# Fitting a helical minibinder to an anti-sigma factor antagonist

The site on the anti-sigma factor antagonist from Phycisphaerae bacterium posed a problem of mixed chemistry. Its helices exposed leucine and isoleucine side chains, interspersed with serines, a histidine and several charged residues. A binder had to cover nonpolar surface without stripping water from polar groups and leaving them unpaired.

Target sequence: MTKMLQVDEVGGVIEVGFLEKNILDESNIQQVGEELNAAVEGKPTPQLILDFGNVEHLSSAALGILITMNNRVKDVGGKMCLANIRPQIFEIFKITKLDRIFTVHETAKAAREDLN

Starting minibinder, 88 residues: SRMSVEEIKEKLRELAEENEDDDFDERVIAFMAFLLEVLERIEEGDGDEKSRAEIRDLFEQGFEEIDETGNPELREIFDEVQDAFDSQ

Computed backbone of the complex, before any changes:
Amino acid sequence: MTKMLQVDEVGGVIEVGFLEKNILDESNIQQVGEELNAAVEGKPTPQLILDFGNVEHLSSAALGILITMNNRVKDVGGKMCLANIRPQIFEIFKITKLDRIFTVHETAKAAREDLN
Amino acid sequence: SRMSVEEIKEKLRELAEENEDDDFDERVIAFMAFLLEVLERIEEGDGDEKSRAEIRDLFEQGFEEIDETGNPELREIFDEVQDAFDSQ
């Protein structure tokens, strides 16, 4: 089983990094979803940062998983932030209006400040 | 005739604006973001075999997902992206 995410908890905030640059095939996408679910398991109001610094590409299925997790976290009163999204990917978020769905920060530091 | 990358991007922008209203479809939006990433890779590519192989893998992923969106306009746009790649 290949690990896709680096998950750390600092001061009650769950910080998630991506270990792969491209998440393209179906098994990797499923693994990402399973690891995200595990990261928030047992947390009644999760505070979550997804750090995209290593990410060069996400499949549409991976983006769908992120949207589902965002909705789940909001529904229980938690908060999910995205950080370090590369400029070319962020432009795509703006064109498709994904920047209206997600809370996006330029850096993980800014995301941590927003969660406090 | 074949559409330019910029013309394809403009069609995707128009489709995203149409989805802003009450019929927001997150699956369609996610696939549009995916297609924009594919277009960026096509524009940045030097035609080297590694870059082209990565784009072919993206198209295989797209073929598995496009019909699940249920959006015929997005299917047409997907075909235009493939034509842009094949002309490279």
């Amino acid at each position: 089983m290949t690990k896709m995410l680096q998950v750390d908890e600092v001061g009650g905030v769950i910080e998630v990094g991506f270990l792969e640059k491209n998440i393209l095939d179906e098994s990797n996408i499923q693994q990402v979803g399973e690891e995200l679910n595990a990261a928030v398991e047992g947390k009644p109001t999760p505070q979550l940062i997804l750090d995209f610094g290593n990410v060069e590409h996400l499949s549409s299925a991976a983006l769908g998983i992120l949207i589902t997790m965002n909705n789940r976290v909001k529904d229980v009163g938690g908060k999910m932030c995205l950080a370090n999204i590369r400029p070319q990917i962020f432009e795509i978020f703006k064109i498709t209006k994904l920047d209206r769905i997600f809370t996006v920060h330029e850096t993980a530091k800014a995301a941590r400040e927003d969660l406090n | 005739s074949r559409m330019s990358v910029e013309e394809i991007k403009e069609k995707l922008r128009e489709l995203a604006e149409e989805n802003e209203d009450d019929d927001f479809d997150e699956r369609v939006i996610a696939f549009m973001a995916f297609l924009l990433e594919v277009l960026e890779r096509i524009e940045e590519g030097d035609g080297d075999e590694k870059s082209r192989a990565e784009i072919r893998d993206l198209f295989e992923q797209g073929f598995e997902e496009i019909d699940e969106t249920g959006n015929p306009e997005l299917r047409e746009i997907f075909d235009e992206v493939q034509d842009a790649f094949d002309s490279q």

Helix 2 of the binder initially supplied most of the interface, flanked by helices 1 and 3. Each variant was made from the parent sequence, meaning the best design up to that point, and all replacements were in the binder. Nothing was measured experimentally; all structures and binding effects were computational predictions.

## 1. E20→R and E37→D

Binder E20, on helix 1, formed a salt bridge with target R100. E37, on helix 2, lay against target I92 and hydrogen-bonded to target H57 and the L58 backbone. Computed binding went down, and the starting design was kept.

The variant could not be placed reliably. Arginine probably repelled target R100, and the shorter aspartate may have fallen short of its partners, but the two effects were not separated.

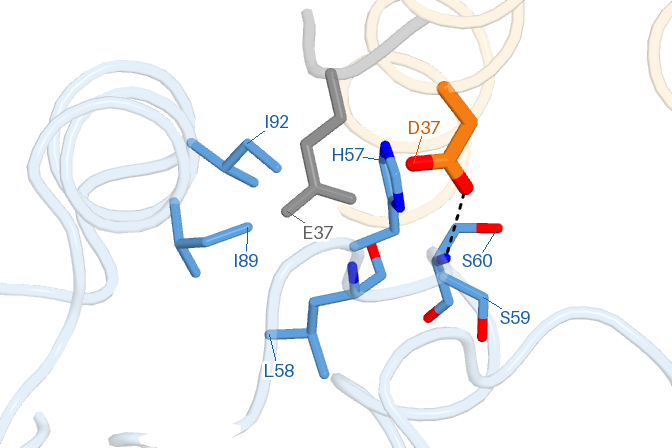
E37→D near target H57, L58 and I92, with the old side chain in gray, the new one in orange and target residues in blue. These views use one predicted model apiece and draw its polar contacts as dashes; the text counts only contacts that most of the models share.

## 2. E20→K and E26→K

Lysines replaced two binder glutamates, one paired with target R100 and the other resting against target I67. A steep fall in computed binding followed.

No dependable complex emerged. Lysine retained a hydrocarbon stem that could have met target I67, so a positive charge facing target R100 seemed the likelier cause.

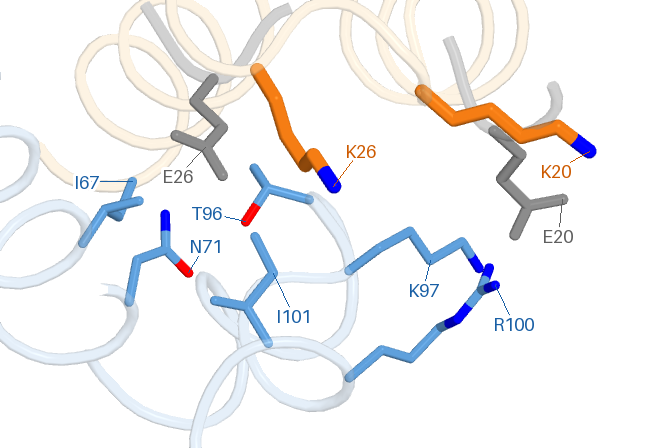
E20→K and E26→K, overlaid on the parent's pose near target I67, K97 and R100.

## 3. F34→L, L58→F, Q61→A and E65→Y

Binder F34 covered target H57, S59 and S60. On helix 3, binder L58 touched target L24 and H57, Q61 grazed the nearby surface, and E65 hydrogen-bonded to target S60. Together the replacements lowered computed binding.

The new contacts were uncertain. Loss of the aromatic cover or the serine hydrogen bond could have contributed.

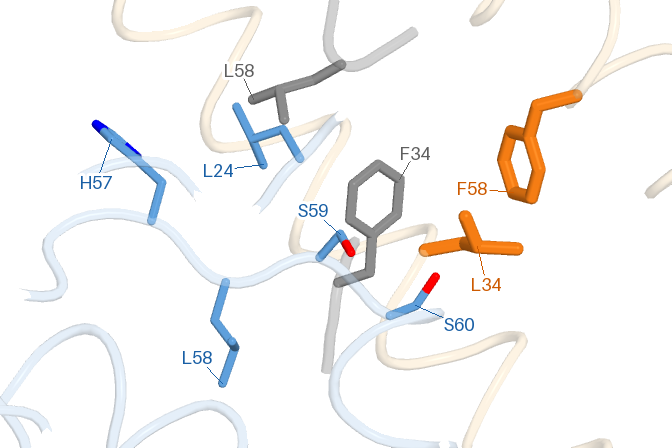
Binder F34→L and L58→F beside target L24, H57, S59 and S60.

## 4. E17→D, E20→D, E26→N and E37→M

Binder E17 had no lasting partner, whereas E20 paired with target R100, E26 touched target I67, and E37 hydrogen-bonded to target H57 and L58. Computed binding went up, and this variant became the parent sequence.

D17 formed a salt bridge with target K97, while D20 kept the bridge to target R100 and added a backbone hydrogen bond. N26 still met target I67, and M37 lay against target H57 and I92 without the former hydrogen bonds. Elsewhere, binder E65 gained a hydrogen bond to the target S60 backbone, while binder F24 and I29 lost touch with target I101 and T96, respectively. The new ion pair and the lower cost of burying methionine in place of glutamate were both plausible sources of the gain.

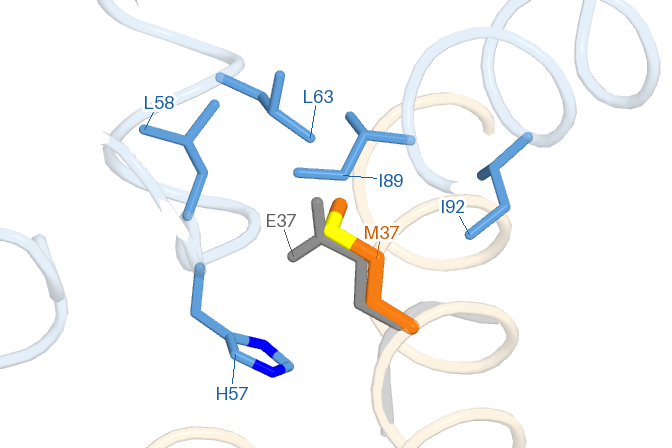
E37→M among target H57, L58, L63 and I92.

## 5. D20→E, A30→L and E40→I

In the parent sequence, D20 paired with target R100, the small A30 touched target S60 and L63, and E40 only brushed target I92. The replacements raised computed binding and were all carried forward.

E20 retained the salt bridge. L30 lay over target L63 and G64, where glycine's lack of a side chain presumably left room, and I40 met target Q88 and I92. The binder shifted, bringing its K9 into a salt bridge with target E91 and its M37 against target L58 and S59, while binder N26, F31 and F34 gave up some contact. Fuller burial of nonpolar surface probably helped, although no replacement was tested alone.

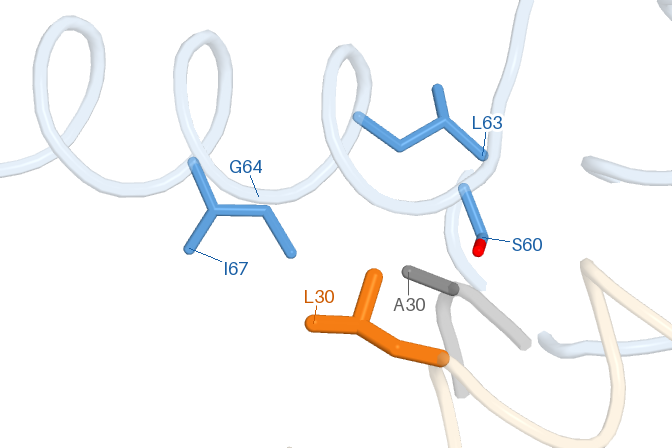
A30→L opposite target S60, L63, G64 and I67.

## 6. L12→Y and E44→S

Binder L12 made glancing contact with target I95, and E44 hydrogen-bonded to target H57. With both replaced, computed binding dropped sharply.

The variant's position on the target was unresolved. Serine was probably too short to reach the histidine, and the bulky tyrosine may have disturbed packing between the binder's own helices.

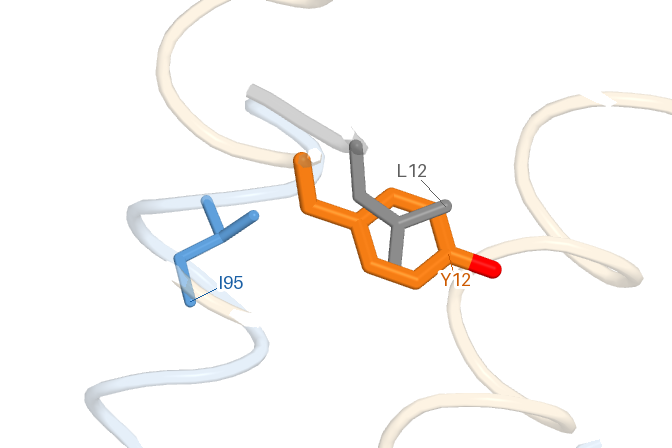
L12→Y next to target I95.

## 7. R13→M, L30→E, F34→Q and R41→F

Binder R13 and R41 rested against target I95 and H57, respectively. L30 covered target L63 and G64, and F34 lightly touched target S60. This combination sent computed binding far down.

No trustworthy arrangement was found. Glutamate at position 30 was a reasonable suspect, since a carboxylate pressed against leucine and glycine would lose water without gaining a countercharge.

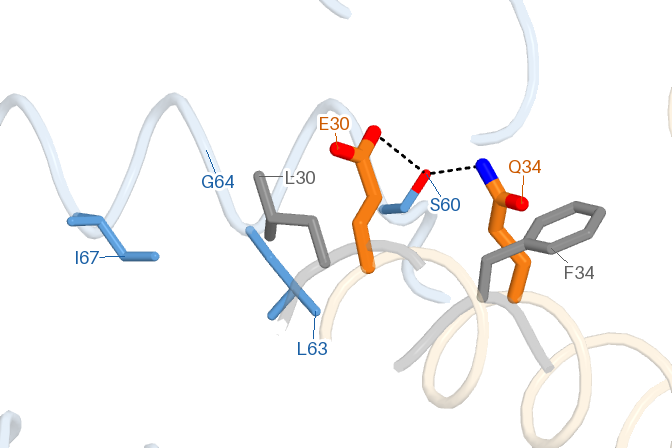
L30→E and F34→Q with target S60, L63, G64 and I67.

## 8. M37→F, L58→M and Q61→K

Binder M37 sat among target L58, S59, S60, L63 and I92, whereas binder L58 and Q61 by now had no persistent target contact. Computed binding stayed about level, and the parent sequence was retained.

F37 touched the same residues as methionine, and neither helix 3 replacement engaged the target. The hollow apparently accepted an aromatic ring as well as a flexible nonpolar chain.

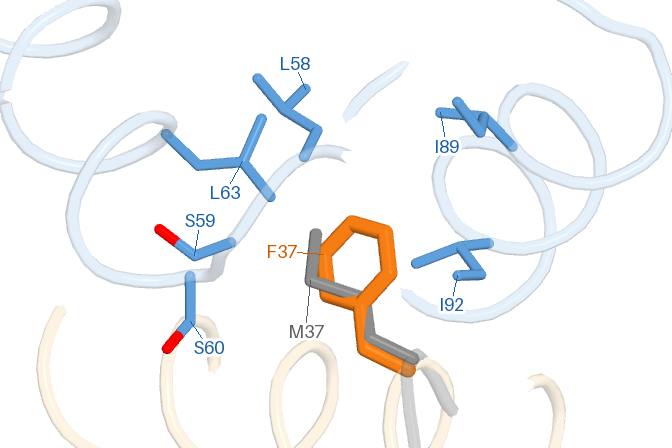
M37→F amid target L58, S59, S60, L63 and I92.

## 9. A16→I, L30→F, L36→M and R41→L

Binder A16 fitted against target T96 and K97. Along helix 2, L30 met target L63 and G64, L36 met target I92 and I95, and R41 met target H57. The loss of computed binding was large.

New contacts could not be assigned. Every incoming residue was nonpolar, so hydrophobicity alone was evidently insufficient. Branched isoleucine at 16 or rigid phenylalanine at 30 may have crowded a close fit.

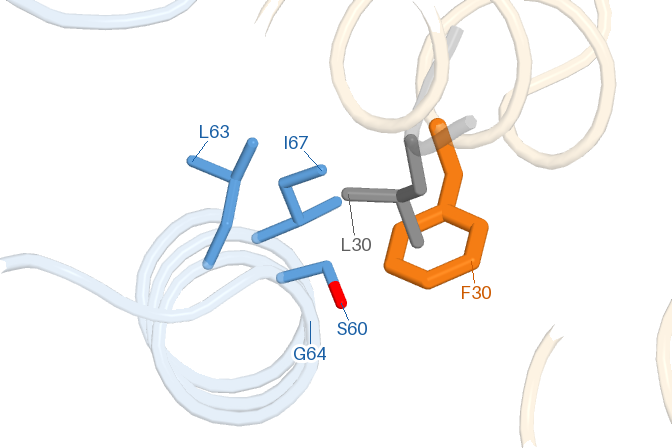
L30→F facing target S60, L63, G64 and I67.

## 10. M37→F, Q61→K and E65→M

Binder M37 occupied the hollow lined by target L58, L63 and I92, while Q61 and E65 lacked steady partners. Computed binding went neither appreciably up nor down, leaving the parent sequence in place.

F37 again reproduced methionine's contacts, K61 remained unengaged, and M65 merely skimmed target S60. These helix 3 positions seemed to contribute little in the shifted pose.

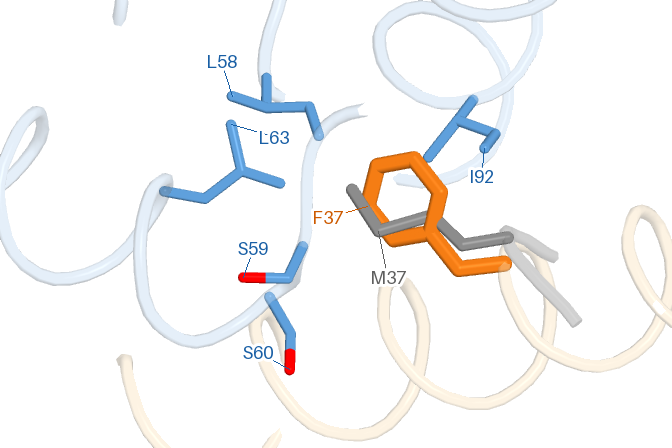
M37→F beside target L58, S60, L63 and I92.

## 11. E20→K, L30→E and L36→R

Binder E20 paired with target R100, L30 covered target L63 and G64, and L36 lay on target I92 and I95. Computed binding fell far below that of the parent sequence.

The complex was too uncertain to interpret. Each replacement carried a plausible penalty: lysine faced a like charge, and the other two put charges against nonpolar surface.

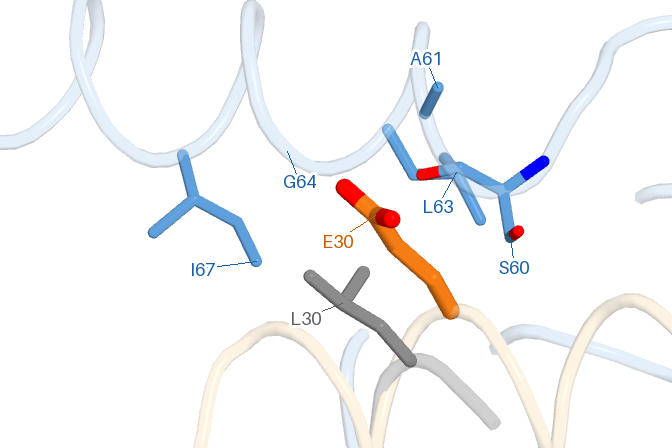
L30→E, superimposed on the parent's pose near target L63, G64 and I67.

## 12. L12→R, M32→R, A33→S and R41→H

Three of these binder residues made only light contact: L12 with target I95, M32 with target T96, and A33 with target S60, L63, I92 and T96. R41 leaned on target H57. Computed binding went down markedly.

No clear binding geometry remained. Lightly touching residues could still have been sheltered from water, in which case the arginines or the serine hydroxyl would have been costly to accommodate.

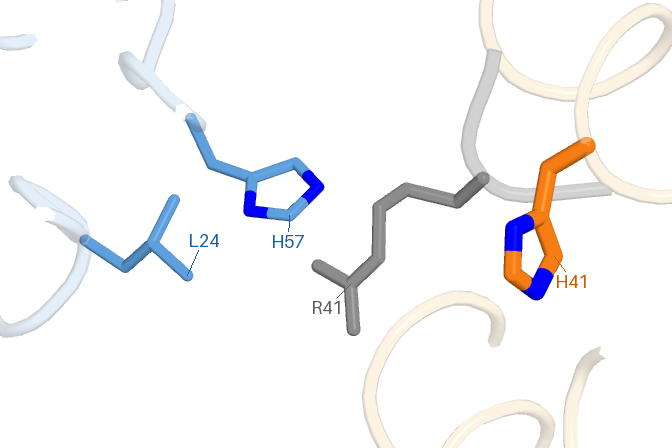
R41→H, laid onto the parent's pose beside target L24 and H57.

## 13. K9→V, D17→N, L36→H and R41→T

Binder K9 and D17 formed salt bridges with target E91 and K97, respectively. L36 contacted target I92 and I95, and R41 contacted target H57. Replacing them brought a large decline in computed binding.

The prediction gave no firm placement. Neither valine nor asparagine could have preserved a salt bridge, and polar histidine probably suited the isoleucines poorly.

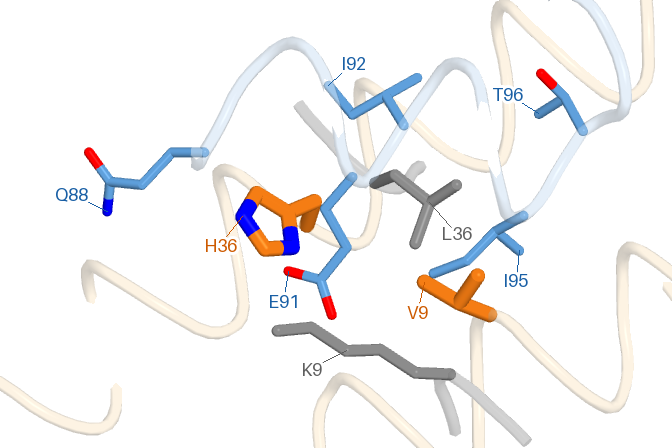
L36→H and K9→V, set on the parent's pose near target E91, I92 and I95.

## 14. R13→Y and L30→K

Binder R13 lay along target I95, and L30 over target L63 and G64. Computed binding dropped heavily.

The new side chains could not be located with confidence. Variants with either charge at position 30 had now fared badly, which suggested a need for nonpolar contact there, although tyrosine at 13 may also have interfered.

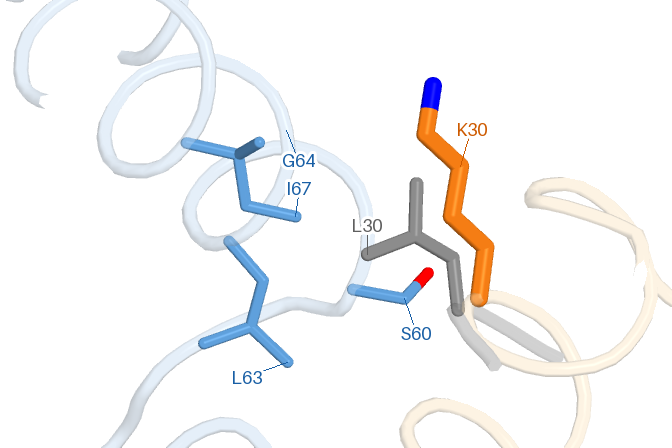
L30→K against target S60, L63, G64 and I67.

## 15. N26→E and A84→L

Binder N26 scarcely reached target I67, and A84, on helix 4, had no regular contact with the target. Computed binding rose, making this variant the parent sequence.

E26, the starting residue restored, rested more fully against target I67, perhaps through its longer hydrocarbon stem. L84 did not engage the target, so the contacts did not explain any part it played.

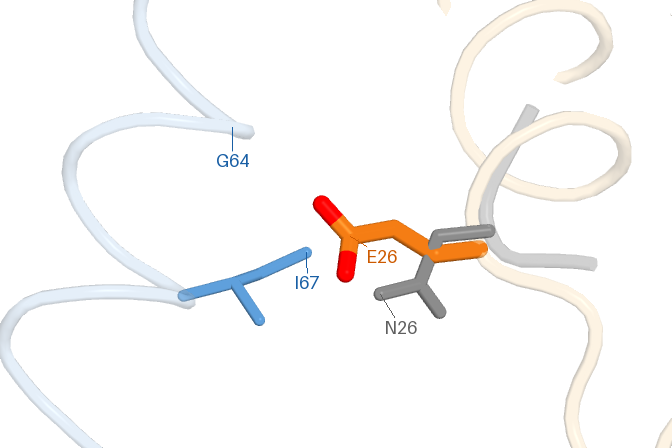
N26→E near target G64 and I67.

## 16. R13→Q, I29→T, L36→Q and M37→L

Binder R13 touched target I95, I29 touched target T96 and L98, and L36 touched target I92 and I95. M37 filled the hollow beside target L58 and L63. Computed binding went down steeply, and the replacements were discarded.

The variant had no well-defined pose. Threonine and glutamine probably weakened the nonpolar face of helix 2, and the effect of leucine at 37 could not be distinguished.

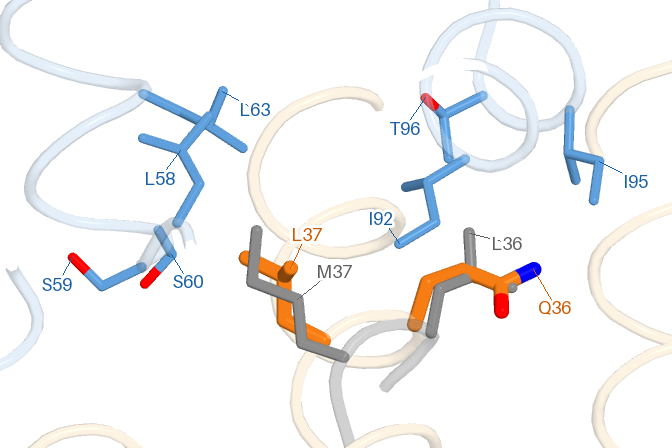
M37→L and L36→Q among target L58, L63, I92 and I95.

## The best design and the preferences of the site

Variant 15 was the best overall, with computed binding far above that of the start. Its net replacements were E17→D, A30→L, E37→M, E40→I and A84→L.

Final sequence: SRMSVEEIKEKLRELADENEDDDFDERVILFMAFLLMVLIRIEEGDGDEKSRAEIRDLFEQGFEEIDETGNPELREIFDEVQDLFDSQ

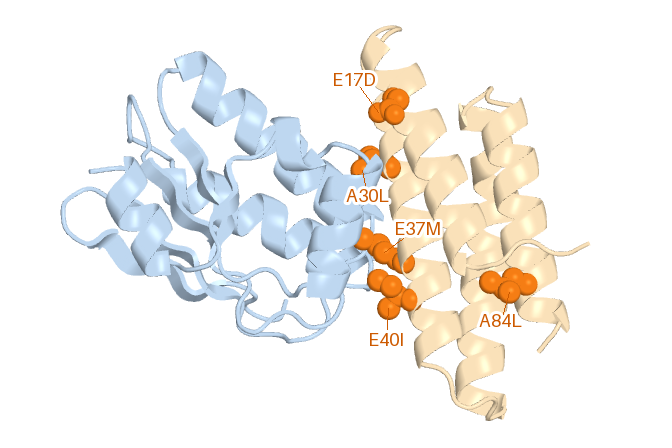
The whole final complex, with the target in pale blue, the binder in pale orange and side chains that differ from the start as orange spheres.

The predictions favored a nonpolar face on binder helix 2: I29 against target T96 and L98, L30 over target L63 and G64, M32 against target T96, L36 on target I92 and I95, and I40 beside target Q88 and I92. Position 37 accepted methionine or phenylalanine. Binder R13, the small A16, F24 and E26 extended the contact to target I95, K97, I101 and I67, respectively.

Around this face, the favored design offered complementary polar groups: binder K9 for target E91, D17 for target K97, an acidic residue at 20 for target R100, and E44 for target H57.

Because replacements always came in groups, the cautions remained inferences. The predictions disfavored a positive charge at binder position 20, charged or aromatic residues at 30, polar residues at 29 and 36, and large polar residues at 12. They favored closely fitting nonpolar side chains at the center, with matched charges at the rim.